# Editing a nanobody against a plant histidine-containing phosphotransfer protein

The starting design was a nanobody modelled against a largely helical site on a histidine-containing phosphotransfer protein from rosids. All structures here were computed, so every effect on binding is a prediction rather than a measurement.

Target sequence: MMLLLKELLNDNYKEIEQLEDDDNPGFLEEVFDSFWSNSTQLLASIEEDMYKTPPDYISMDKNLHQLKGSSASVGANKIRITVDIIREHLKEENLEIAKGSLRKLKMEHTTLKFKLDDYFQLLKQLGAAGP

Starting nanobody: QVQLQESGGGLVQAGGSLRLSCAASGRIFSRLAMGWFRQAPGKEREFVAAVSASGGTTYYADSVKGRFTISRDNAKNTVFLQMNSLKPEDTAVYYCAGAPFLYDGDGNWLYLYWGKGTQVTVSS

Predicted complex (target, then binder):
Amino acid sequence: MMLLLKELLNDNYKEIEQLEDDDNPGFLEEVFDSFWSNSTQLLASIEEDMYKTPPDYISMDKNLHQLKGSSASVGANKIRITVDIIREHLKEENLEIAKGSLRKLKMEHTTLKFKLDDYFQLLKQLGAAGP
Amino acid sequence: QVQLQESGGGLVQAGGSLRLSCAASGRIFSRLAMGWFRQAPGKEREFVAAVSASGGTTYYADSVKGRFTISRDNAKNTVFLQMNSLKPEDTAVYYCAGAPFLYDGDGNWLYLYWGKGTQVTVSS
């Protein structure tokens, strides 16, 4: 399982994973539940601002900066990199290219969520079976 | 879960000092990075200071560098904010927050736990 997630997550993920123990069961899932709530709201706000007339570049960059920090915190490295790419395109006011990169970002976000949800579901099934 | 409780707020004259404390419940405290934020009326919450789980790395907002010092005592599950040379602009509710990792020095990380806040008022 960790090898399958290796390309999507960096060493920060491993440090969070090491915080989970018998006294804090489900801590890793709790961290990612917070990340999904935060990132889903930010993505929606970024997309809304991108399609305004005129686009709200200030709000987009503020929300992208927050998403960069949140994704870095949990080790979501591909998401963090794509956020930086979008921010660069917006600095140059290349809006149509930024929209394409936003579609890629949403796909990376969905992919990570799907894989982690599968992993957490597997852990619950193993825990329900008991030692 | 972790519960955070701030204390040490109050009224102080400009140029004075206060020391805020944040007591944490739960054994995970020593593994969490901790930070202080503040929110003045009608303004957005802003980052003040942060410290790594070990205490080895600290960050400060530019507006408080040289005046504020963050520290922690992992044996007592407590993080502190020493505030010196206080200014009226420092008037705010101060919040303690916990995160699994420090990402950068501007406080832009994922926070899991928040305290209820303590009022600091600096009179001229």
């Amino acid at each position: 399982m960790m090898l399958l997630l290796k390309e999507l997550l960096n060493d920060n993920y491993k440090e969070i994973e090491q915080l989970e123990d018998d006294d804090n069961p489900g801590f890793l899932e709790e961290v990612f539940d917070s990340f999904w709530s935060n990132s889903t709201q930010l993505l929606a706000s970024i997309e809304e601002d991108m399609y305004k007339t005129p686009p709200d570049y200030i709000s987009m960059d503020k929300n992208l900066h927050q998403l960069k920090g949140s994704s870095a915190s949990v080790g979501a490295n591909k998401i963090r990199i794509t956020v930086d790419i979008i921010r660069e395109h917006l600095k140059e006011e290349n809006l149509e290219i930024a929209k394409g990169s936003l579609r890629k970002l949403k796909m990376e976000h969905t992919t990570l969520k799907f894989k982690l949800d599968d992993y957490f579901q597997l852990l619950k099934q193993l825990g329900a079976a008991g030692p | 879960q972790v519960q955070l409780q701030e204390s040490g707020g109050g009224l102080v004259q400009a140029g004075g000092s206060l020391r805020l404390s944040c007591a944490a419940s739960g054994r995970i405290f020593s593994r969490l990075a901790m930070g202080w934020f503040r929110q003045a009326p009608g303004k957005e919450r802003e980052f003040v200071a942060a410290v790594s789980a070990s205490g080895g790395t600290t960050y400060y907002a530019d507006s408080v560098k040289g005046r504020f010092t963050i520290s922690r005592d992992n044996a007592k599950n407590t993080v502190f904010l020493q505030m010196n040379s206080l200014k009226p602009e420092d008037t705010a509710v101060y919040y303690c927050a916990g995160a699994p990792f420090l990402y950068d020095g501007d406080g832009n990380w994922l926070y899991l736990y928040w305290g209820k806040g303590t009022q600091v008022t600096v009179s001229s």

Numbering is sequential along each chain and follows no antibody scheme. In the binder's CDR1, R27, I28 and R31 met the target around L19, D21, D23, N24 and F27. Its CDR3 lay across the target's helices, from N12 and I16 through V31 and F35 to H65 and S73. Framework residue E44 formed a salt bridge with target K62.

## Round 1: R31S+Y103N+L112Q

Binder R31 touched target L19, hydrogen-bonded to its backbone and paired with D21. Binder Y103 lay against target K68, G69 and A72, and binder L112 against target F27 and V31. Carrying these edits, the binder was probably weaker than the running best, still the starting design. No reliable pose emerged. Lost charge pairing or a polar amide on a hydrophobic patch could have been responsible, but the edits could not be separated.

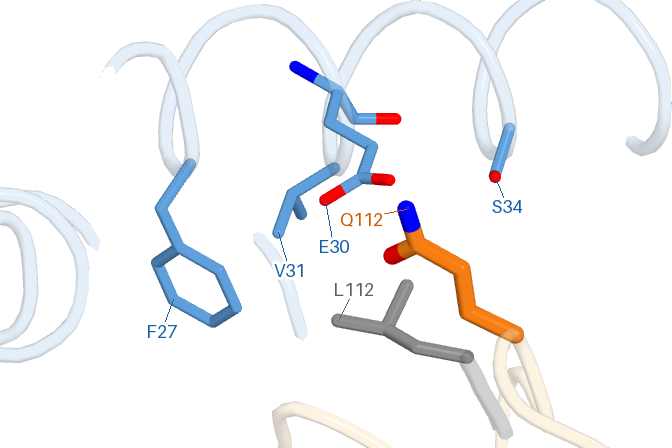
Binder edit L112Q is shown with the old side chain in gray, the new one in orange, and target F27, E30, V31 and S34 in blue. Throughout, dashed lines are the polar contacts of just the one model drawn; the text follows the consensus of the predictions, so the two can differ.

## Round 2: Y103I

Isoleucine alone replaced the binder tyrosine that covered target K68, G69 and A72. The predicted effect on binding was a reduction, and the placement became uncertain. In this version of the loop, a branched side chain may have fitted the shallow surface less well than a flat ring.

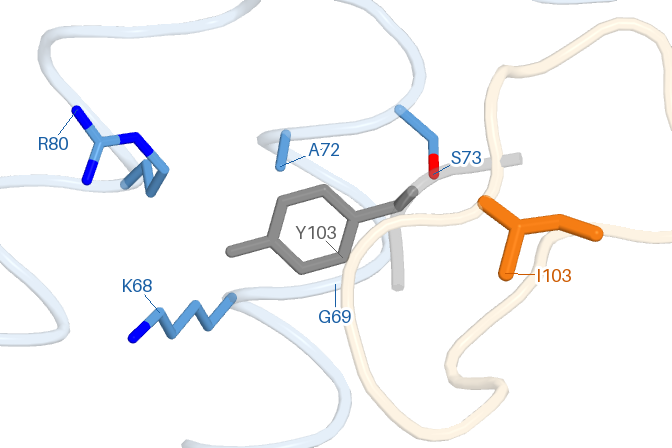
Y103I is shown with target K68, G69, A72, S73 and R80.

## Round 3: N108E

Binder N108 rested against target H65 and Q66. With N108E, the predicted affinity fell sharply, and no dependable pose was found. Glutamate is longer than asparagine and negatively charged, and either property might have been hard to accommodate.

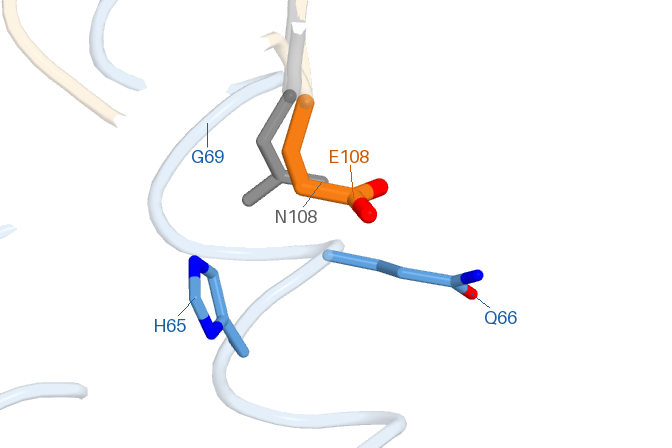
N108E is shown with target H65, Q66 and G69.

## Round 4: R27L+F101W+L110S

Binder R27 formed a salt bridge with target D23, while binder F101 touched target N12 and E15. Binder L110 contacted target S34, F35 and N38, and its backbone hydrogen-bonded to S73. Due to these edits, the predicted interaction was severely undermined, leaving the pose unresolved. The set removed a charge, enlarged a ring and shortened a nonpolar side chain, any of which might have contributed.

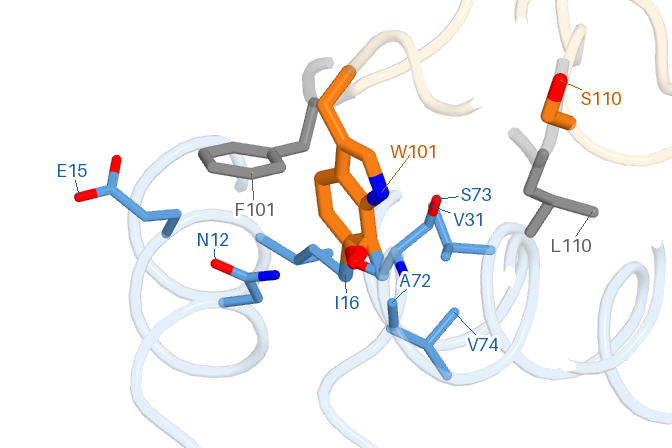
F101W and L110S are shown with target residues including N12, E15, I16, V31 and S73.

## Round 5: F101I+L110V

These edits replaced the binder's ring beside target N12 and E15 and its leucine beside target F35. Carrying both, the binder was probably much weaker than the running best, and it could not be placed reliably. Both positions stayed hydrophobic, suggesting that shape mattered at one or both.

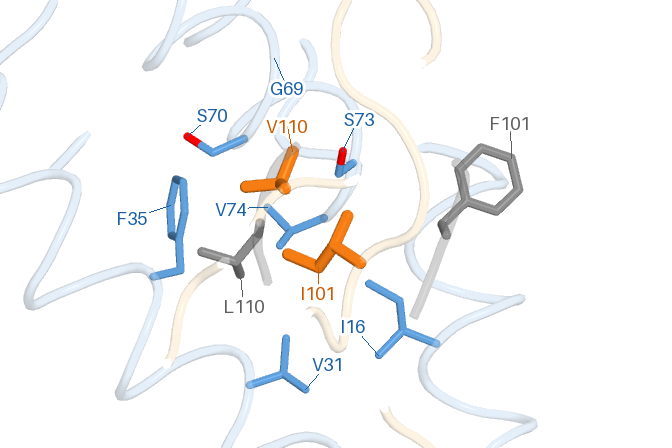
F101I and L110V are shown with target residues including I16, V31, F35 and S73.

## Round 6: A99T

Binder A99, in CDR3, made no consistent contact with the target. The computed effect of A99T on binding was a reduction, with no trustworthy pose. Contacts did not explain this, although a larger, branched residue might have altered the loop's shape.

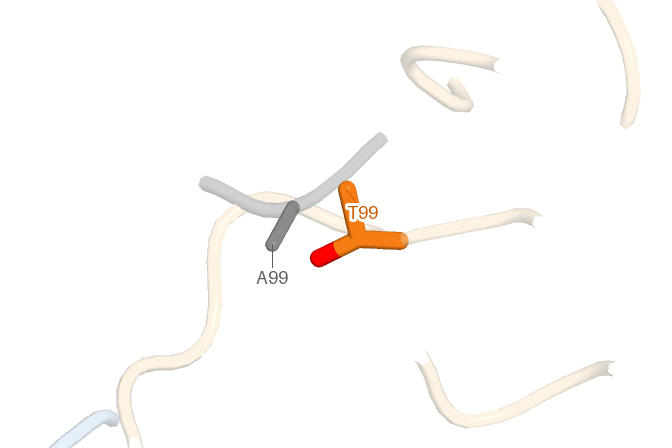
A99T is shown with no target residue near enough to be drawn.

## Round 7: Y103G+L110V

Glycine replaced the binder tyrosine over target K68, G69 and A72, and valine again replaced the leucine against target S34, F35 and N38. With this pair, the predicted affinity fell and the pose was uncertain. Added loop flexibility and valine's shorter reach were both plausible causes.

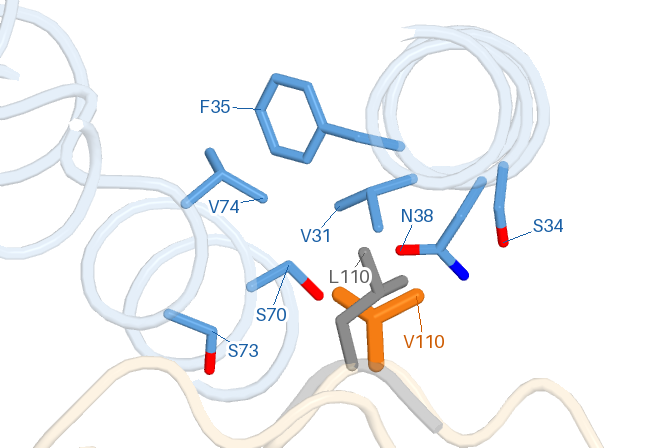
L110V is shown with target residues including S34, F35, N38 and S73.

## Round 8: W109S

Binder W109 only grazed target G69 and S73. After W109S, the predicted interaction was essentially undisturbed. Serine still brushed target S73, while binder L110 lost its contact with target S34. The large ring apparently contributed little, but the edit brought no gain and was not kept.

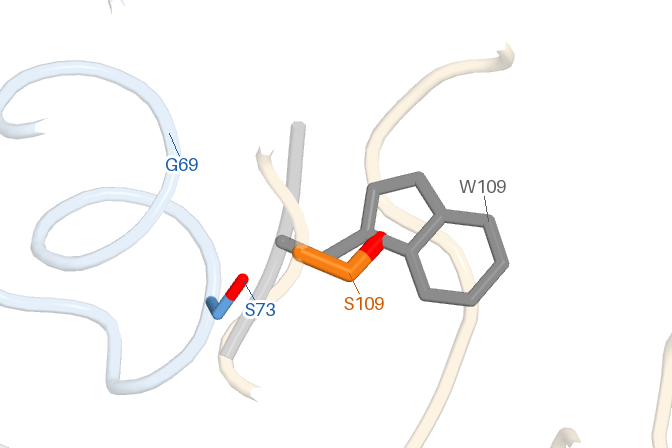
W109S is shown with target G69 and S73.

## Round 9: I28L+F101S

Binder I28 sat against target N24 and F27, and binder F101 against target N12 and E15. Carrying I28L+F101S, the binder was probably stronger, and it became the running best.

L28 kept the isoleucine's partners, while S101 hydrogen-bonded to the backbone of target S73. Binder R31 gained a hydrogen bond to the backbone of target Q18, and binder P100 reached target F27. A small polar residue may have let CDR3 settle more favorably, though neither edit was tested alone.

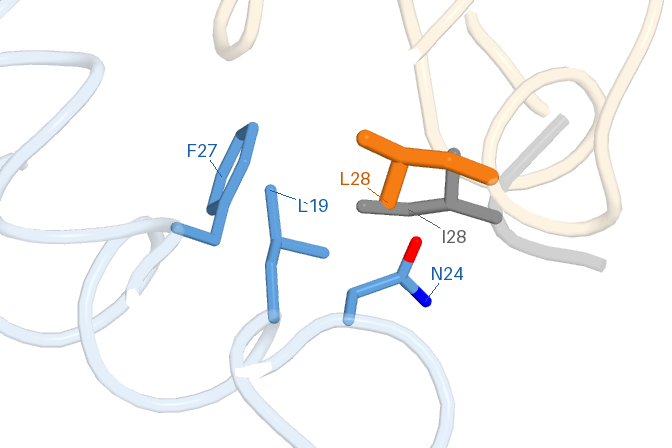
I28L is shown with target L19, N24 and F27.

## Round 10: R27Q+L102R+D106T

In the new running best, binder R27 paired with target D23, binder L102 had no lasting contact, and binder D106 hydrogen-bonded to target H65. The predicted effect of these edits on binding was a large reduction, with no credible pose. Losing either polar interaction, or adding a bulky positive residue to CDR3, could have accounted for it.

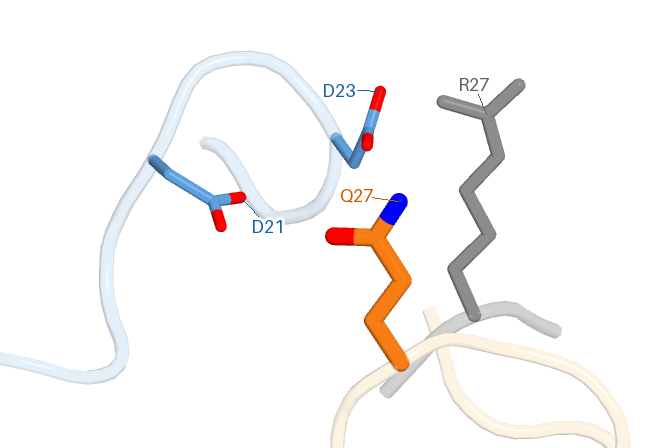
R27Q is shown with target D21 and D23.

## Round 11: N108E

Binder N108 now lay against target H65, hydrogen-bonding to both its side chain and its backbone. With N108E in this background, the predicted affinity again fell steeply, and the pose was unresolved. Asparagine can donate and accept hydrogen bonds, whereas charged glutamate only accepts them. Together with round 3, this suggested that a short, neutral amide suited the position.

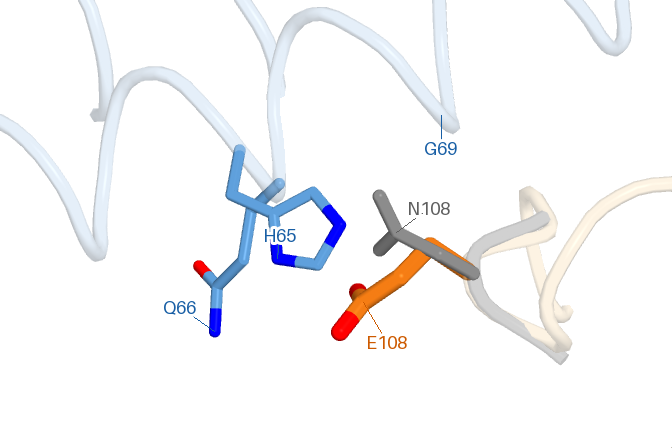
N108E is shown with target H65, Q66 and G69.

## Round 12: Y113N

Binder Y113 leaned on target E30 and hydrogen-bonded to it. Due to Y113N, the predicted interaction was greatly undermined. Asparagine made no persistent target contact, probably because it was too short. Binder R31 and N108 also lost their bonds to the backbones of target Q18 and H65, and binder P100 left target F27. The tyrosine may therefore have steadied the wider interface.

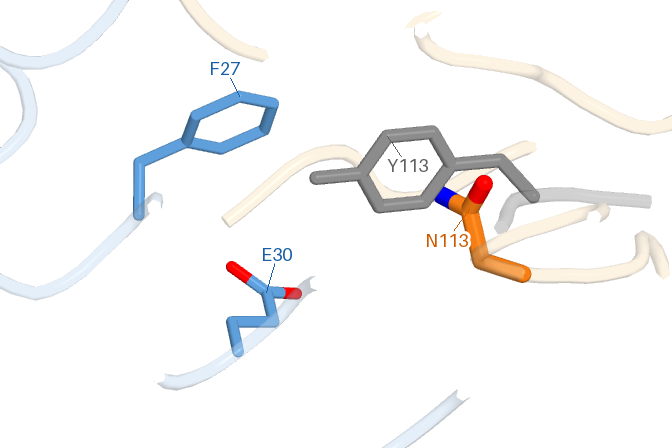
Y113N is shown with target F27 and E30.

## Round 13: R27N+Y113H

These edits replaced the binder's arginine paired with target D23 and its tyrosine bonded to target E30. Carrying both, the binder was probably weaker than the running best.

N27 hydrogen-bonded to target D23 and N24 in place of the salt bridge, while H113 hardly reached target E30. The bonds from binder R31 and N108 to the target's backbone at Q18 and H65 disappeared again. This fitted a need for tyrosine's reach, although the lost charge could also have mattered.

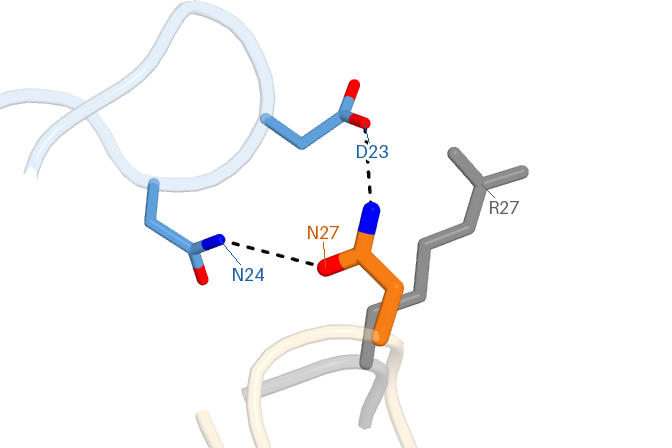
R27N is shown with target D23 and N24.

## Round 14: R31K

Binder R31 touched target L19, hydrogen-bonded to the backbones of Q18 and L19, and formed a salt bridge with D21. The predicted effect of R31K on binding was an improvement, and the edit was carried forward.

Lysine kept the interactions with target L19 and D21 but not Q18. Binder P100 lost target F27, and binder N108 lost its bond to the side chain of target H65. These contacts did not explain the gain, though the slimmer lysine may have fitted more easily.

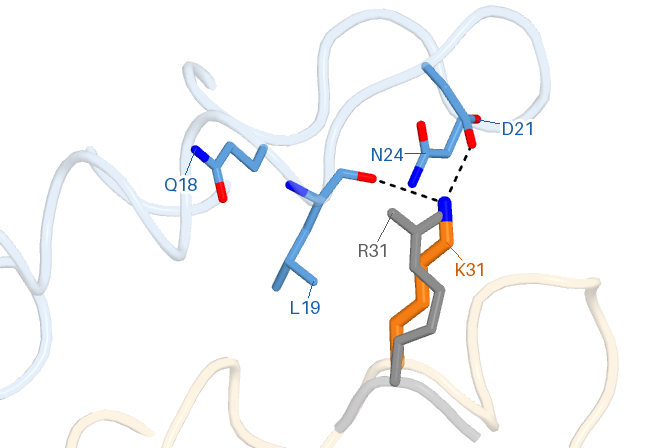
R31K is shown with target Q18, L19, D21 and N24.

## Round 15: P100L+L102A+Y103D

Binder P100 contacted target I16 and V31, binder L102 had no steady partner, and binder Y103 covered target G69 and A72. With these edits, the predicted affinity rose, and all were kept.

L100 retained target I16 and V31 and added a hydrogen bond from its backbone to target S73, plausibly using the amide hydrogen that proline lacks. A102 settled against target A72, while D103 made no stable contact. Binder L28 gained target L19, but binder K31 lost its bonds to target L19 and D21, and binder L32 left target F27. The credit could not be divided, but tyrosine at binder position 103 was evidently dispensable in this remodelled loop.

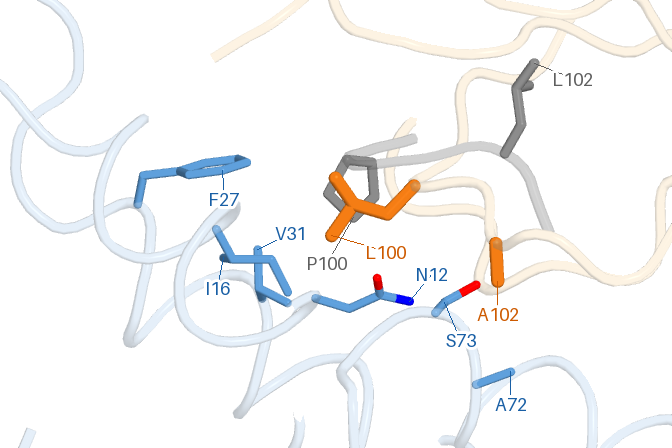
P100L and L102A are shown with target residues including I16, V31, A72 and S73.

## The resulting design

The best design carried I28L+R31K+P100L+F101S+L102A+Y103D. It was predicted to bind far better than the starting design, with a confidently modelled interface.

Final nanobody: QVQLQESGGGLVQAGGSLRLSCAASGRLFSKLAMGWFRQAPGKEREFVAAVSASGGTTYYADSVKGRFTISRDNAKNTVFLQMNSLKPEDTAVYYCAGALSADDGDGNWLYLYWGKGTQVTVSS

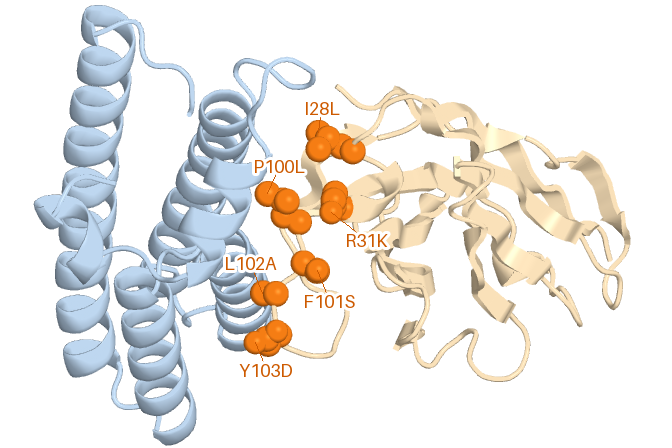
The final complex is shown with the target in pale blue, the binder in pale orange, and side chains that differ from the start as orange spheres.

## What the target wants from a binder

The predictions favored nonpolar side chains over the target's hydrophobic surface. Binder L28 covered target L19 and F27, L100 covered I16 and V31, L110 met F35, and L112 met F27 and V31. The backbones of binder L100 and L110 also bonded to target S73. Small residues at binder positions 101 and 102 accompanied predicted gains, always alongside other edits.

Among polar contacts, single edits best supported a short amide at binder 108 for target H65, tyrosine at binder 113 for target E30, and lysine over arginine at binder 31 beside target L19. The final model also paired binder R27 with target D23, D106 with H65, E44 with K62, and Q1 with P25 and E30, though none was tested alone.

The predictions argued most clearly against glutamate at binder 108 and asparagine at 113, and also against threonine at 99 and isoleucine at 103 in the starting loop. Replacing binder R27, L110 or L112 was disfavored only in combinations. Binder position 109 tolerated a much smaller residue, while the preference at 103 appeared to depend on its neighbors.